Designing a minibinder against the metallopeptidase ImmA

The target is ImmA from Bacillota: MVSVEIKAAKIHQLISCGVKSMEFILREAERLIQKHKTRNPFEIAAFLNINVLYRPLGKLKGIYIYTRRSRYICINNDLDSPARRLVCAHEIGHDRFHRHLAIMNPQAQELISYDMSSKPEREANIFAAEVLLPDDEVIKLINDAEMNFFRAARELYVPPELMDFKFQILKNRGYRLEAPLNATGDFLKK

The starting binder has 64 residues: MSEKLKIKVISSKDPEKNKELAKYLEENISEKDFNDLLKDGVKVKKGDKVGLYVRGKFIEFEVI

Backbone model:
């Protein structure tokens, strides 16, 4: 009785705050991967009718842009292929969960326009980690006695911070492992 | 140089907050890159409202 009430109240509280549960984010990533039979974020973006552009963005890695009729991912020309993949997957996360949303829901404008929090960036990174990093490939690497966390990230061509988000996903799925970094949603901003 | 695209940040009803967001955008995207982005790649016209995520910050503006 008590544990059921606590679980229900916790889920309601998370939804009421606009925080998306990890399971909600993972289901959308898995749905897209299954539906389109690909983990390639550029192929996923094309299927979603998102325009992917390459621009000289200086210090910025990527920008997600939307209007009422059109959606865009702009990726810095200077990025190498693995970084372009990561940025693309991350910005698809914004497309799925964070299109505000002031254009489409005026009431949300007053909260979201000034409440720059790390939660949307964390959600986009969880999405990106699930798209780019298959469970079985990550588990295979961490079971190798000569592999360590940082080498696993290099082997799969991702920053350690994204691998840390994937470890959080695997821990949430019941695997016994630690996410050794305290990765935040801000790591792409650096 | 070439034509500049003019925008008005409309993220908030408070003009000072909109001014802060406009300054943030200028500091994080050069004027040249922003105009090239909006004019050539992101097709917009006067009156369009645009939302963007840049460095984890959400900004809304109108093309004027």
């Amino acid at each position: 009785m008590v544990s059921v009430e606590i679980k229900a109240a916790k889920i309601h509280q998370l939804i009421s705050c606009g925080v998306k549960s990890m399971e909600f984010i993972l289901r959308e990533a898995e749905r897209l991967i299954q539906k389109h039979k690909t983990r390639n974020p550029f192929e996923i973006a094309a299927f979603l009718n998102i325009n992917v552009l390459y621009r000289p963005l200086g210090k910025l890695k990527g920008i997600y842009i939307y209007t009422r009729r059109s959606r865009y991912i702009c990726i810095n020309n200077d990025l190498d292929s693995p970084a372009r993949r990561l940025v693309c997957a991350h910005e698809i996360g914004h497309d799925r969960f964070h299109r505000h949303l002031a254009i489409m829901n005026p009431q949300a404008q007053e909260l979201i326009s000034y409440d720059m929090s790390s939660k949307p960036e964390r959600e986009a990174n969880i999405f990106a980690a699930e798209v780019l990093l298959p469970d079985d490939e990550v588990i295979k690497l961490i079971n190798d006695a000569e592999m360590n966390f940082f080498r696993a990230a290099r082997e799969l061509y991702v920053p350690p911070e994204l691998m840390d988000f994937k470890f959080q996903i695997l821990k949430n799925r019941g695997y016994r492992l630690e996410a050794p970094l305290n990765a935040t949603g801000d790591f792409l901003k650096k | 140089m070439s034509e500049k695209l003019k925008i008005k940040v409309i993220s908030s009803k408070d003009p000072e907050k909109n001014k802060e967001l406009a300054k943030y955008l200028e500091e994080n995207i050069s004027e040249k890159d922003f105009n090239d982005l909006l004019k050539d790649g992101v097709k917009v016209k006067k009156g369009d409202k645009v939302g963007l995520y840049v460095r984890g910050k959400f900004i809304e503006f109108e093309v004027i």

The binder's second strand pairs with a target strand through backbone hydrogen bonds to Tyr64 and Tyr66. Target Leu60, Ile63 and Ile65 offer a hydrophobic surface, and helices bearing His94, His98 and Ile103 lie alongside. Every structure and outcome here is computed rather than measured.

Each candidate is compared with the parent sequence, the best so far, and only improvements are kept. Mutated residues are the binder's; those they touch are the target's.

1. What happens on changing lysine 13 to glutamate and glycine 51 to histidine? Lys13 has no steady contact, and Gly51 pairs with the Tyr66 backbone. The candidate ranks worse. His51 keeps that bond and leans on Tyr66, while Glu13 grazes Ser117. The binder shifts and its Phe58 leaves Tyr66, but neither mutation is clearly responsible.

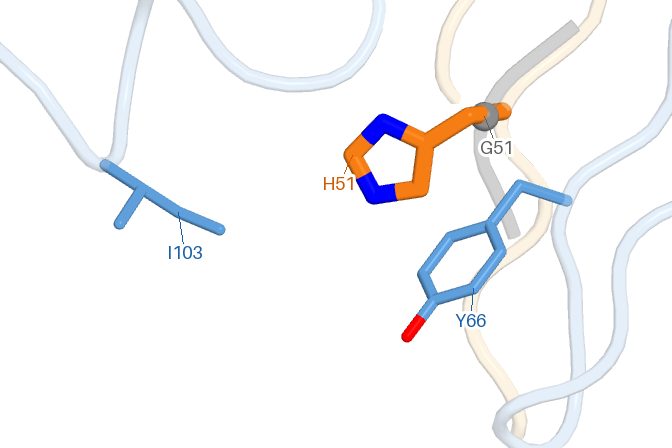
Glycine 51 to histidine near target Tyr66 and Ile103, with the old side chain gray, the new orange and the target blue. Here and below, any dashes link polar atoms that lie close in one sampled model; some don't hold up in repeat predictions, and the text doesn't count them.

2. How about leucine 37 to glutamate with glycine 51 to aspartate? Leu37, in the second helix, rests against Ile65 and Cys74; Gly51 pairs with Tyr66. Predicted binding is far weaker, and no reliable complex emerges. Burying carboxylates away from water is probably costly, though either could be at fault.

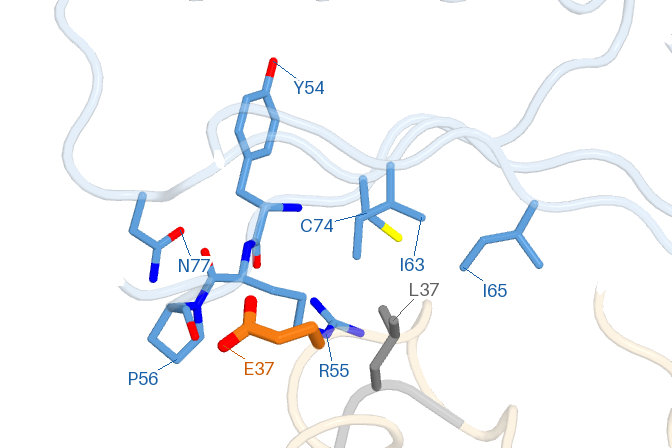
Leucine 37 to glutamate, overlaid on the parent's pose, near target Ile63, Ile65 and Cys74.

3. What of lysine 49 to valine and glycine 51 to tyrosine? Along the pairing strand, Lys49 touches Ile103 and Gly51 bonds to Tyr66. The ranking is about unchanged. Val49 forms a backbone bond to Thr67, and Tyr51 lies against Tyr66. A large ring can apparently fit, with a shift of the binder.

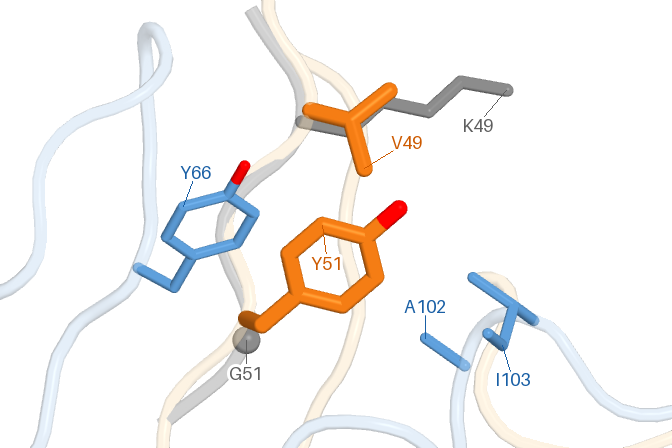
Glycine 51 to tyrosine and lysine 49 to valine near target Tyr66, Ala102 and Ile103.

4. Suppose we change glycine 51 to alanine and tyrosine 53 to asparagine? Both pair with the target strand, and Tyr53 also contacts Tyr64, His94 and His98. The candidate comes out ahead in the prediction and becomes the parent sequence. Ala51 reaches Leu101, while Asn53 gives up His98 but keeps the rest. The methyl may fill a gap and steady the strand, though the credit cannot be divided.

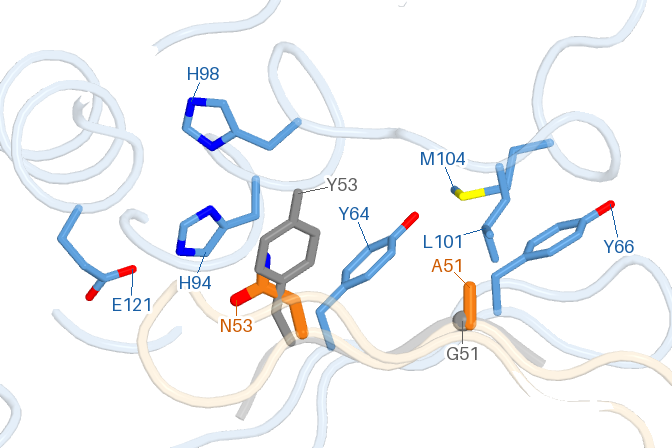
Tyrosine 53 to asparagine and glycine 51 to alanine near target Tyr64, Tyr66, His94 and Leu101.

5. What follows from lysine 49 to glutamate and arginine 55 to lysine? Lys49 now bonds to Thr67 through its backbone and touches Ile103; Arg55, in a loop, lies against Leu60 and Lys189. Predicted binding stays about level. Glu49 only brushes the target, while Lys55 keeps both neighbors, suggesting that one long basic side chain can replace another here.

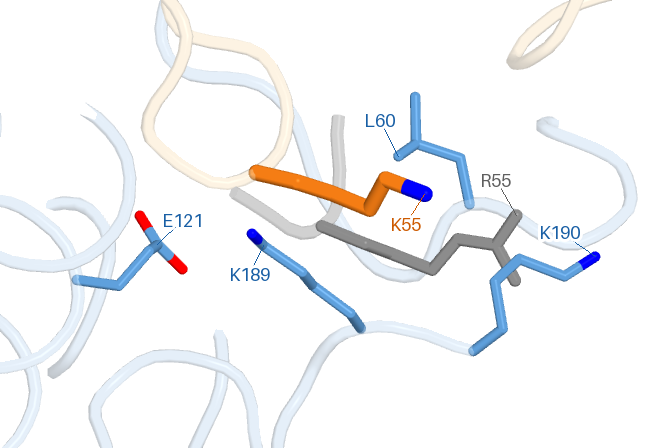
Arginine 55 to lysine near target Leu60, Glu121 and Lys189.

6. And aspartate 48 to glutamate with arginine 55 to proline? Asp48 forms a salt bridge with Arg68, and Arg55 meets Leu60 and Lys189. The candidate ranks much worse. The bridge survives, but Pro55 misses Lys189 and binder Val54 loses Leu60. Proline's rigid ring may distort the loop.

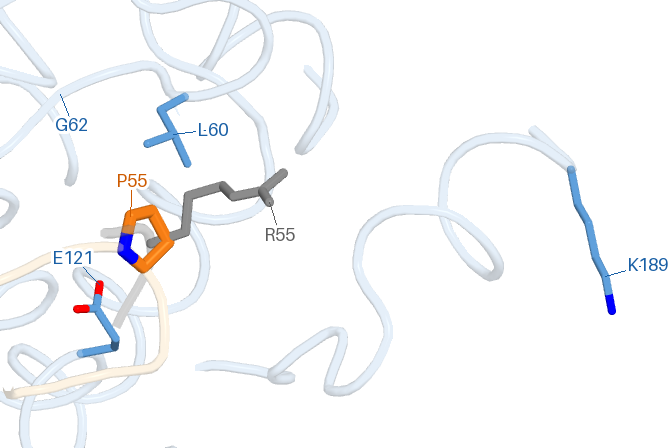
Arginine 55 to proline near target Leu60 and Lys189.

7. Where do glycine 41 to alanine and lysine 49 to glutamate lead? Gly41, in the second helix, has no lasting contact; Lys49 meets Thr67 and Ile103. The prediction is essentially unchanged. Both new residues only skim the target, so the lysine at 49 again looks dispensable.

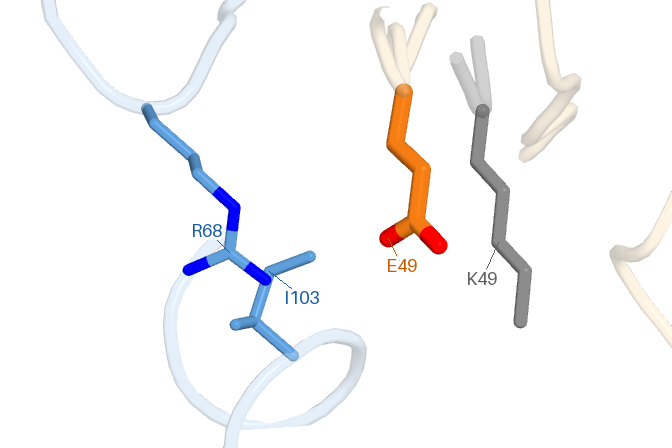
Lysine 49 to glutamate near target Arg68 and Ile103.

8. What do alanine 51 to serine and glycine 56 to serine do? Ala51 pairs with Tyr66 and touches Leu101; the Gly56 backbone bonds to Glu121. The modelled interaction gets weaker. Ser51 keeps the pairing but loses Leu101, and Ser56 touches Glu121 without the bond. A hydroxyl may suit leucine poorly, or the loop may need glycine's flexibility.

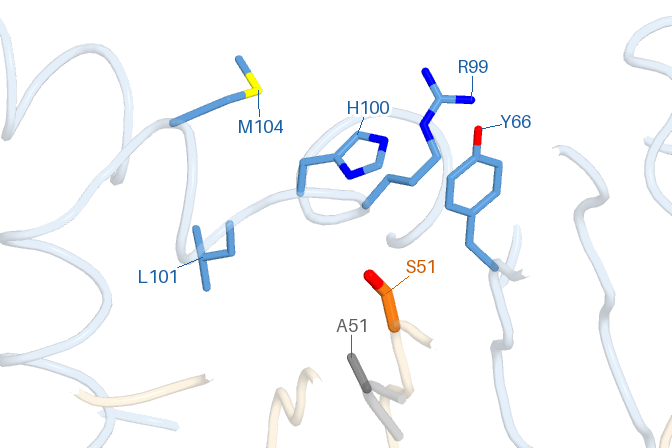
Alanine 51 to serine near target Tyr66 and Leu101.

9. How do phenylalanine 34 to glutamine and valine 44 to asparagine fare? Helical Phe34 grazes Ile65, and loop residue Val44 grazes Thr67 and Arg68. The pair is computed to be strongly unfavorable. Neither replacement holds a contact, and the binder shifts. Such faint contacts hardly explain the drop; perhaps these hydrophobic residues support the binder's own fold.

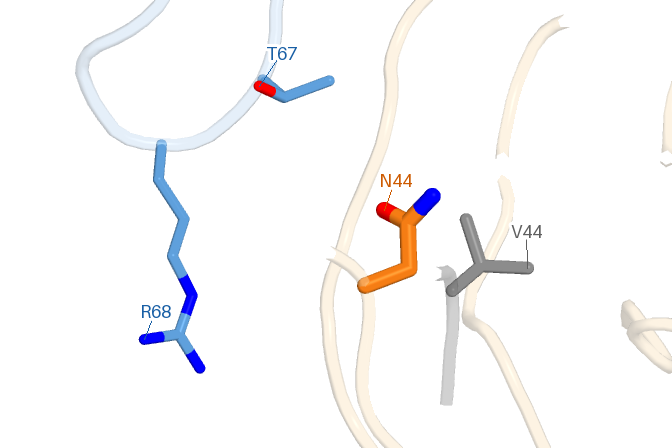
Valine 44 to asparagine near target Thr67 and Arg68.

10. What about leucine 52 to isoleucine with arginine 55 to lysine? Leu52 sits against Ile65, and Arg55 against Leu60 and Lys189. The candidate comes out far behind in the prediction. Ile52 adds Ile63, but Lys55 loses Lys189 and binder Gly56 loses Glu121. Since Lys55 is tolerated in candidate 5, suspicion falls on isoleucine's branch beside the backbone.

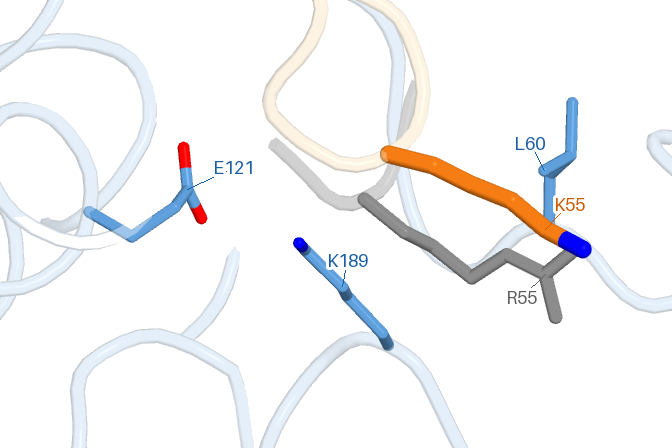
Arginine 55 to lysine near target Leu60, Glu121 and Lys189.

11. What results from valine 54 to isoleucine and arginine 55 to isoleucine? Both touch Leu60, and Arg55 also touches Lys189. Predicted binding is weaker. Those contacts persist and Ile54 adds Ile63, so they leave the result unexplained. Losing the positive charge near target Glu121 is one possibility.

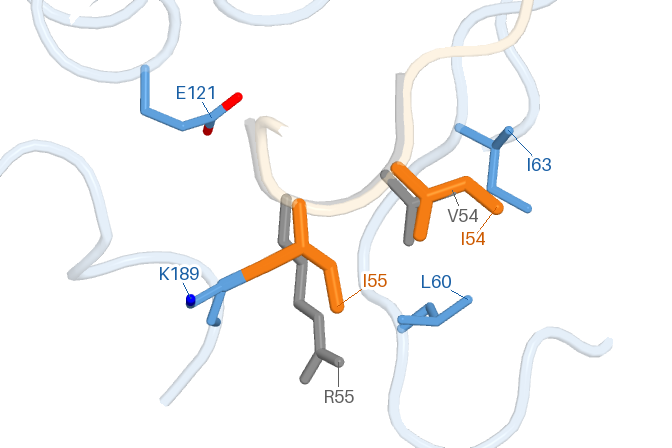
Arginine 55 and valine 54, each changed to isoleucine, near target Leu60, Ile63, Glu121 and Lys189.

12. What if we change lysine 49 to isoleucine and leucine 52 to arginine? Lys49 meets Thr67 and Ile103, and Leu52 meets Ile65. The candidate ranks far worse, with no dependable placement on the target. Position 49 has accepted valine and glutamate, so the likelier cause is arginine's charge against a hydrophobic surface.

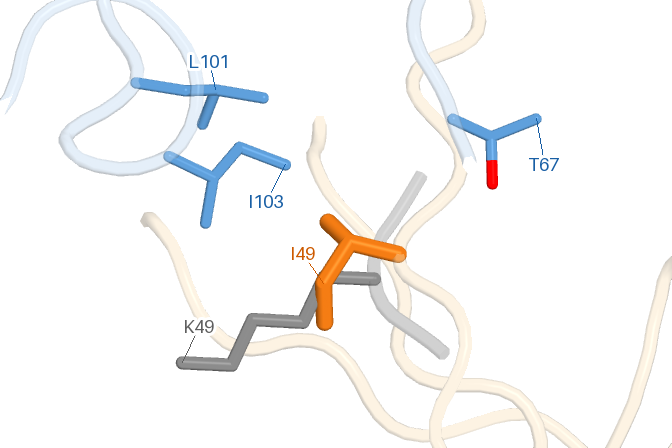
Lysine 49 to isoleucine, overlaid on the parent's pose, near target Thr67, Leu101 and Ile103.

13. How do leucine 37 to lysine and alanine 51 to isoleucine compare? Leu37 touches Arg55 and Ile65; Ala51 meets Tyr66 and Leu101. The modelled interaction gets much weaker. Lys37 lies against Ile63 and Ile65, and Ile51 against Tyr66 and Ile103. As in candidate 2, charge on this nonpolar patch may hurt, but both candidates also alter position 51.

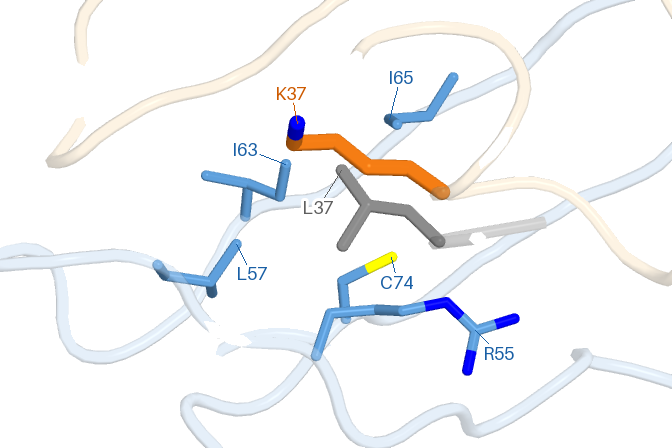
Leucine 37 to lysine near target Arg55, Ile63 and Ile65.

14. And lysine 39 to methionine with valine 50 to serine? Helical Lys39 rests on Tyr72, and strand residue Val50 on Thr67. The combination is computed to be unfavorable. Met39 adds Asn51 and Ser50 hydrogen-bonds to Thr67, but binder Lys49 loses its backbone bond there. Serine, a poorer strand former than valine, may loosen the pairing.

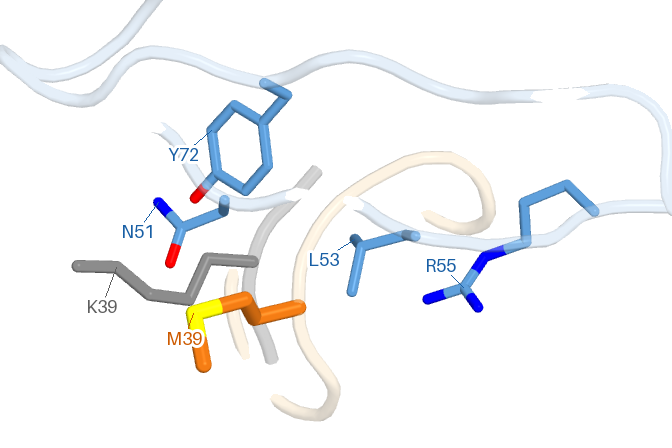
Lysine 39 to methionine near target Asn51 and Tyr72.

15. What comes of lysine 43 to glycine and glutamate 60 to lysine? Lys43, in a loop, brushes Arg68; Glu60, on the third strand, touches Leu101. Predicted binding is stronger, and this becomes the parent sequence. Gly43 bonds to Arg68 through its backbone, and Lys60 bonds to the Ile103 backbone. Binder Asn28 also pairs with Lys59. Less repulsion near target Arg68 and the new bonds plausibly help, though neither mutation is tested alone.

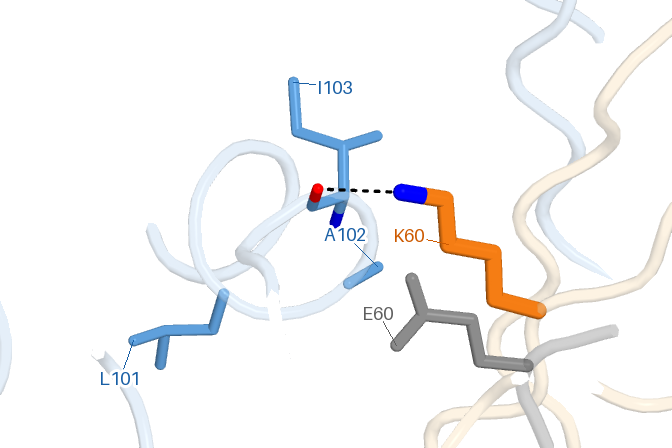
Glutamate 60 to lysine near target Leu101, Ala102 and Ile103.

16. What of glutamate 27 to aspartate and glycine 41 to methionine? Glu27, in the first helix, grazes Lys59; Gly41 grazes Leu53 and Arg55. The candidate comes out behind in the prediction. Asp27 gains a backbone bond to Lys59, and Met41 settles on Ile65 and Tyr72. However, binder Val42 stops packing against Tyr72 and binder Lys49 loses its Thr67 bond, so methionine may crowd its neighbors.

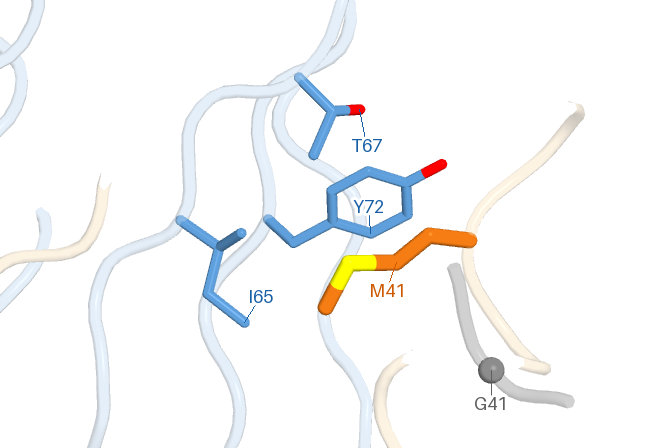
Glycine 41 to methionine near target Ile65, Thr67 and Tyr72, with the parent overlaid on the new pose.

17. How about serine 11 to leucine and phenylalanine 58 to methionine? Ser11, in a loop, skims Pro106 and Gln109; Phe58, on the third strand, nestles among His98, Leu101, Ala102, Met116 and Pro120. The modelled interaction gets weaker. Leu11 finds no steady partner, and Met58 keeps only Leu101 and Ala102. A flexible chain probably fills this hollow less well than a ring.

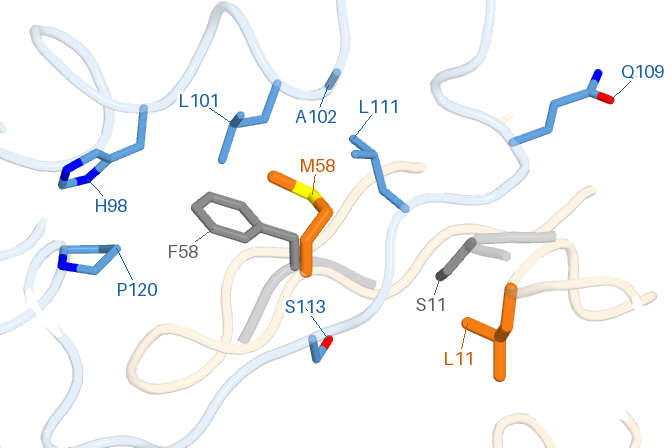
Phenylalanine 58 to methionine and serine 11 to leucine near target His98, Leu101, Ala102, Gln109 and Pro120.

The best design is candidate 15, which carries Gly43, Ala51, Asn53 and Lys60. It ranks far better than the start, and its interface is predicted with confidence: MSEKLKIKVISSKDPEKNKELAKYLEENISEKDFNDLLKDGVGVKKGDKVALNVRGKFIKFEVI

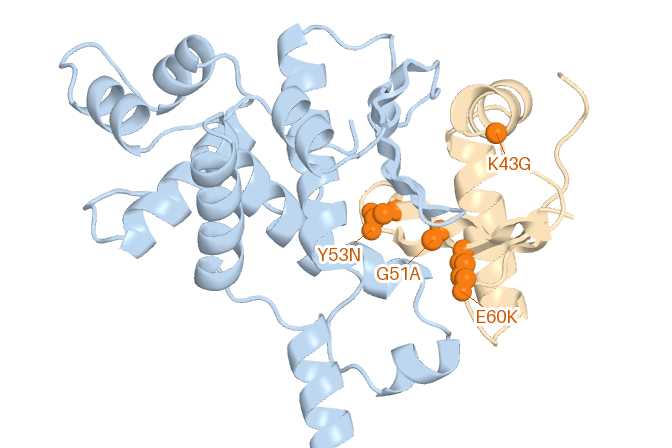
The final complex, with the target pale blue, the binder pale orange and side chains that differ from the start as orange spheres.

What does this target want? Because the mutations come in pairs, individual preferences remain inferences. The predictions favor a binder strand paired with target Tyr64 and Tyr66, with alanine at 51 and a compact polar asparagine at 53 near target His94. They favor hydrophobic binder residues, Leu37, Leu52 and Val54, over target Leu60, Ile63, Ile65 and Cys74, and an aromatic ring at 58 against the target's helices.

Around that core, they favor an acid at 48 for target Arg68, a long basic side chain at 55, glycines at 43 and 56, and lysine at 60 reaching the target's Ile103 backbone. Position 49 is forgiving. They disfavor charge at 37 or 52, isoleucine at 52, proline at 55, bulk at 41, and polar replacements for binder Phe34, Val44 and Val50.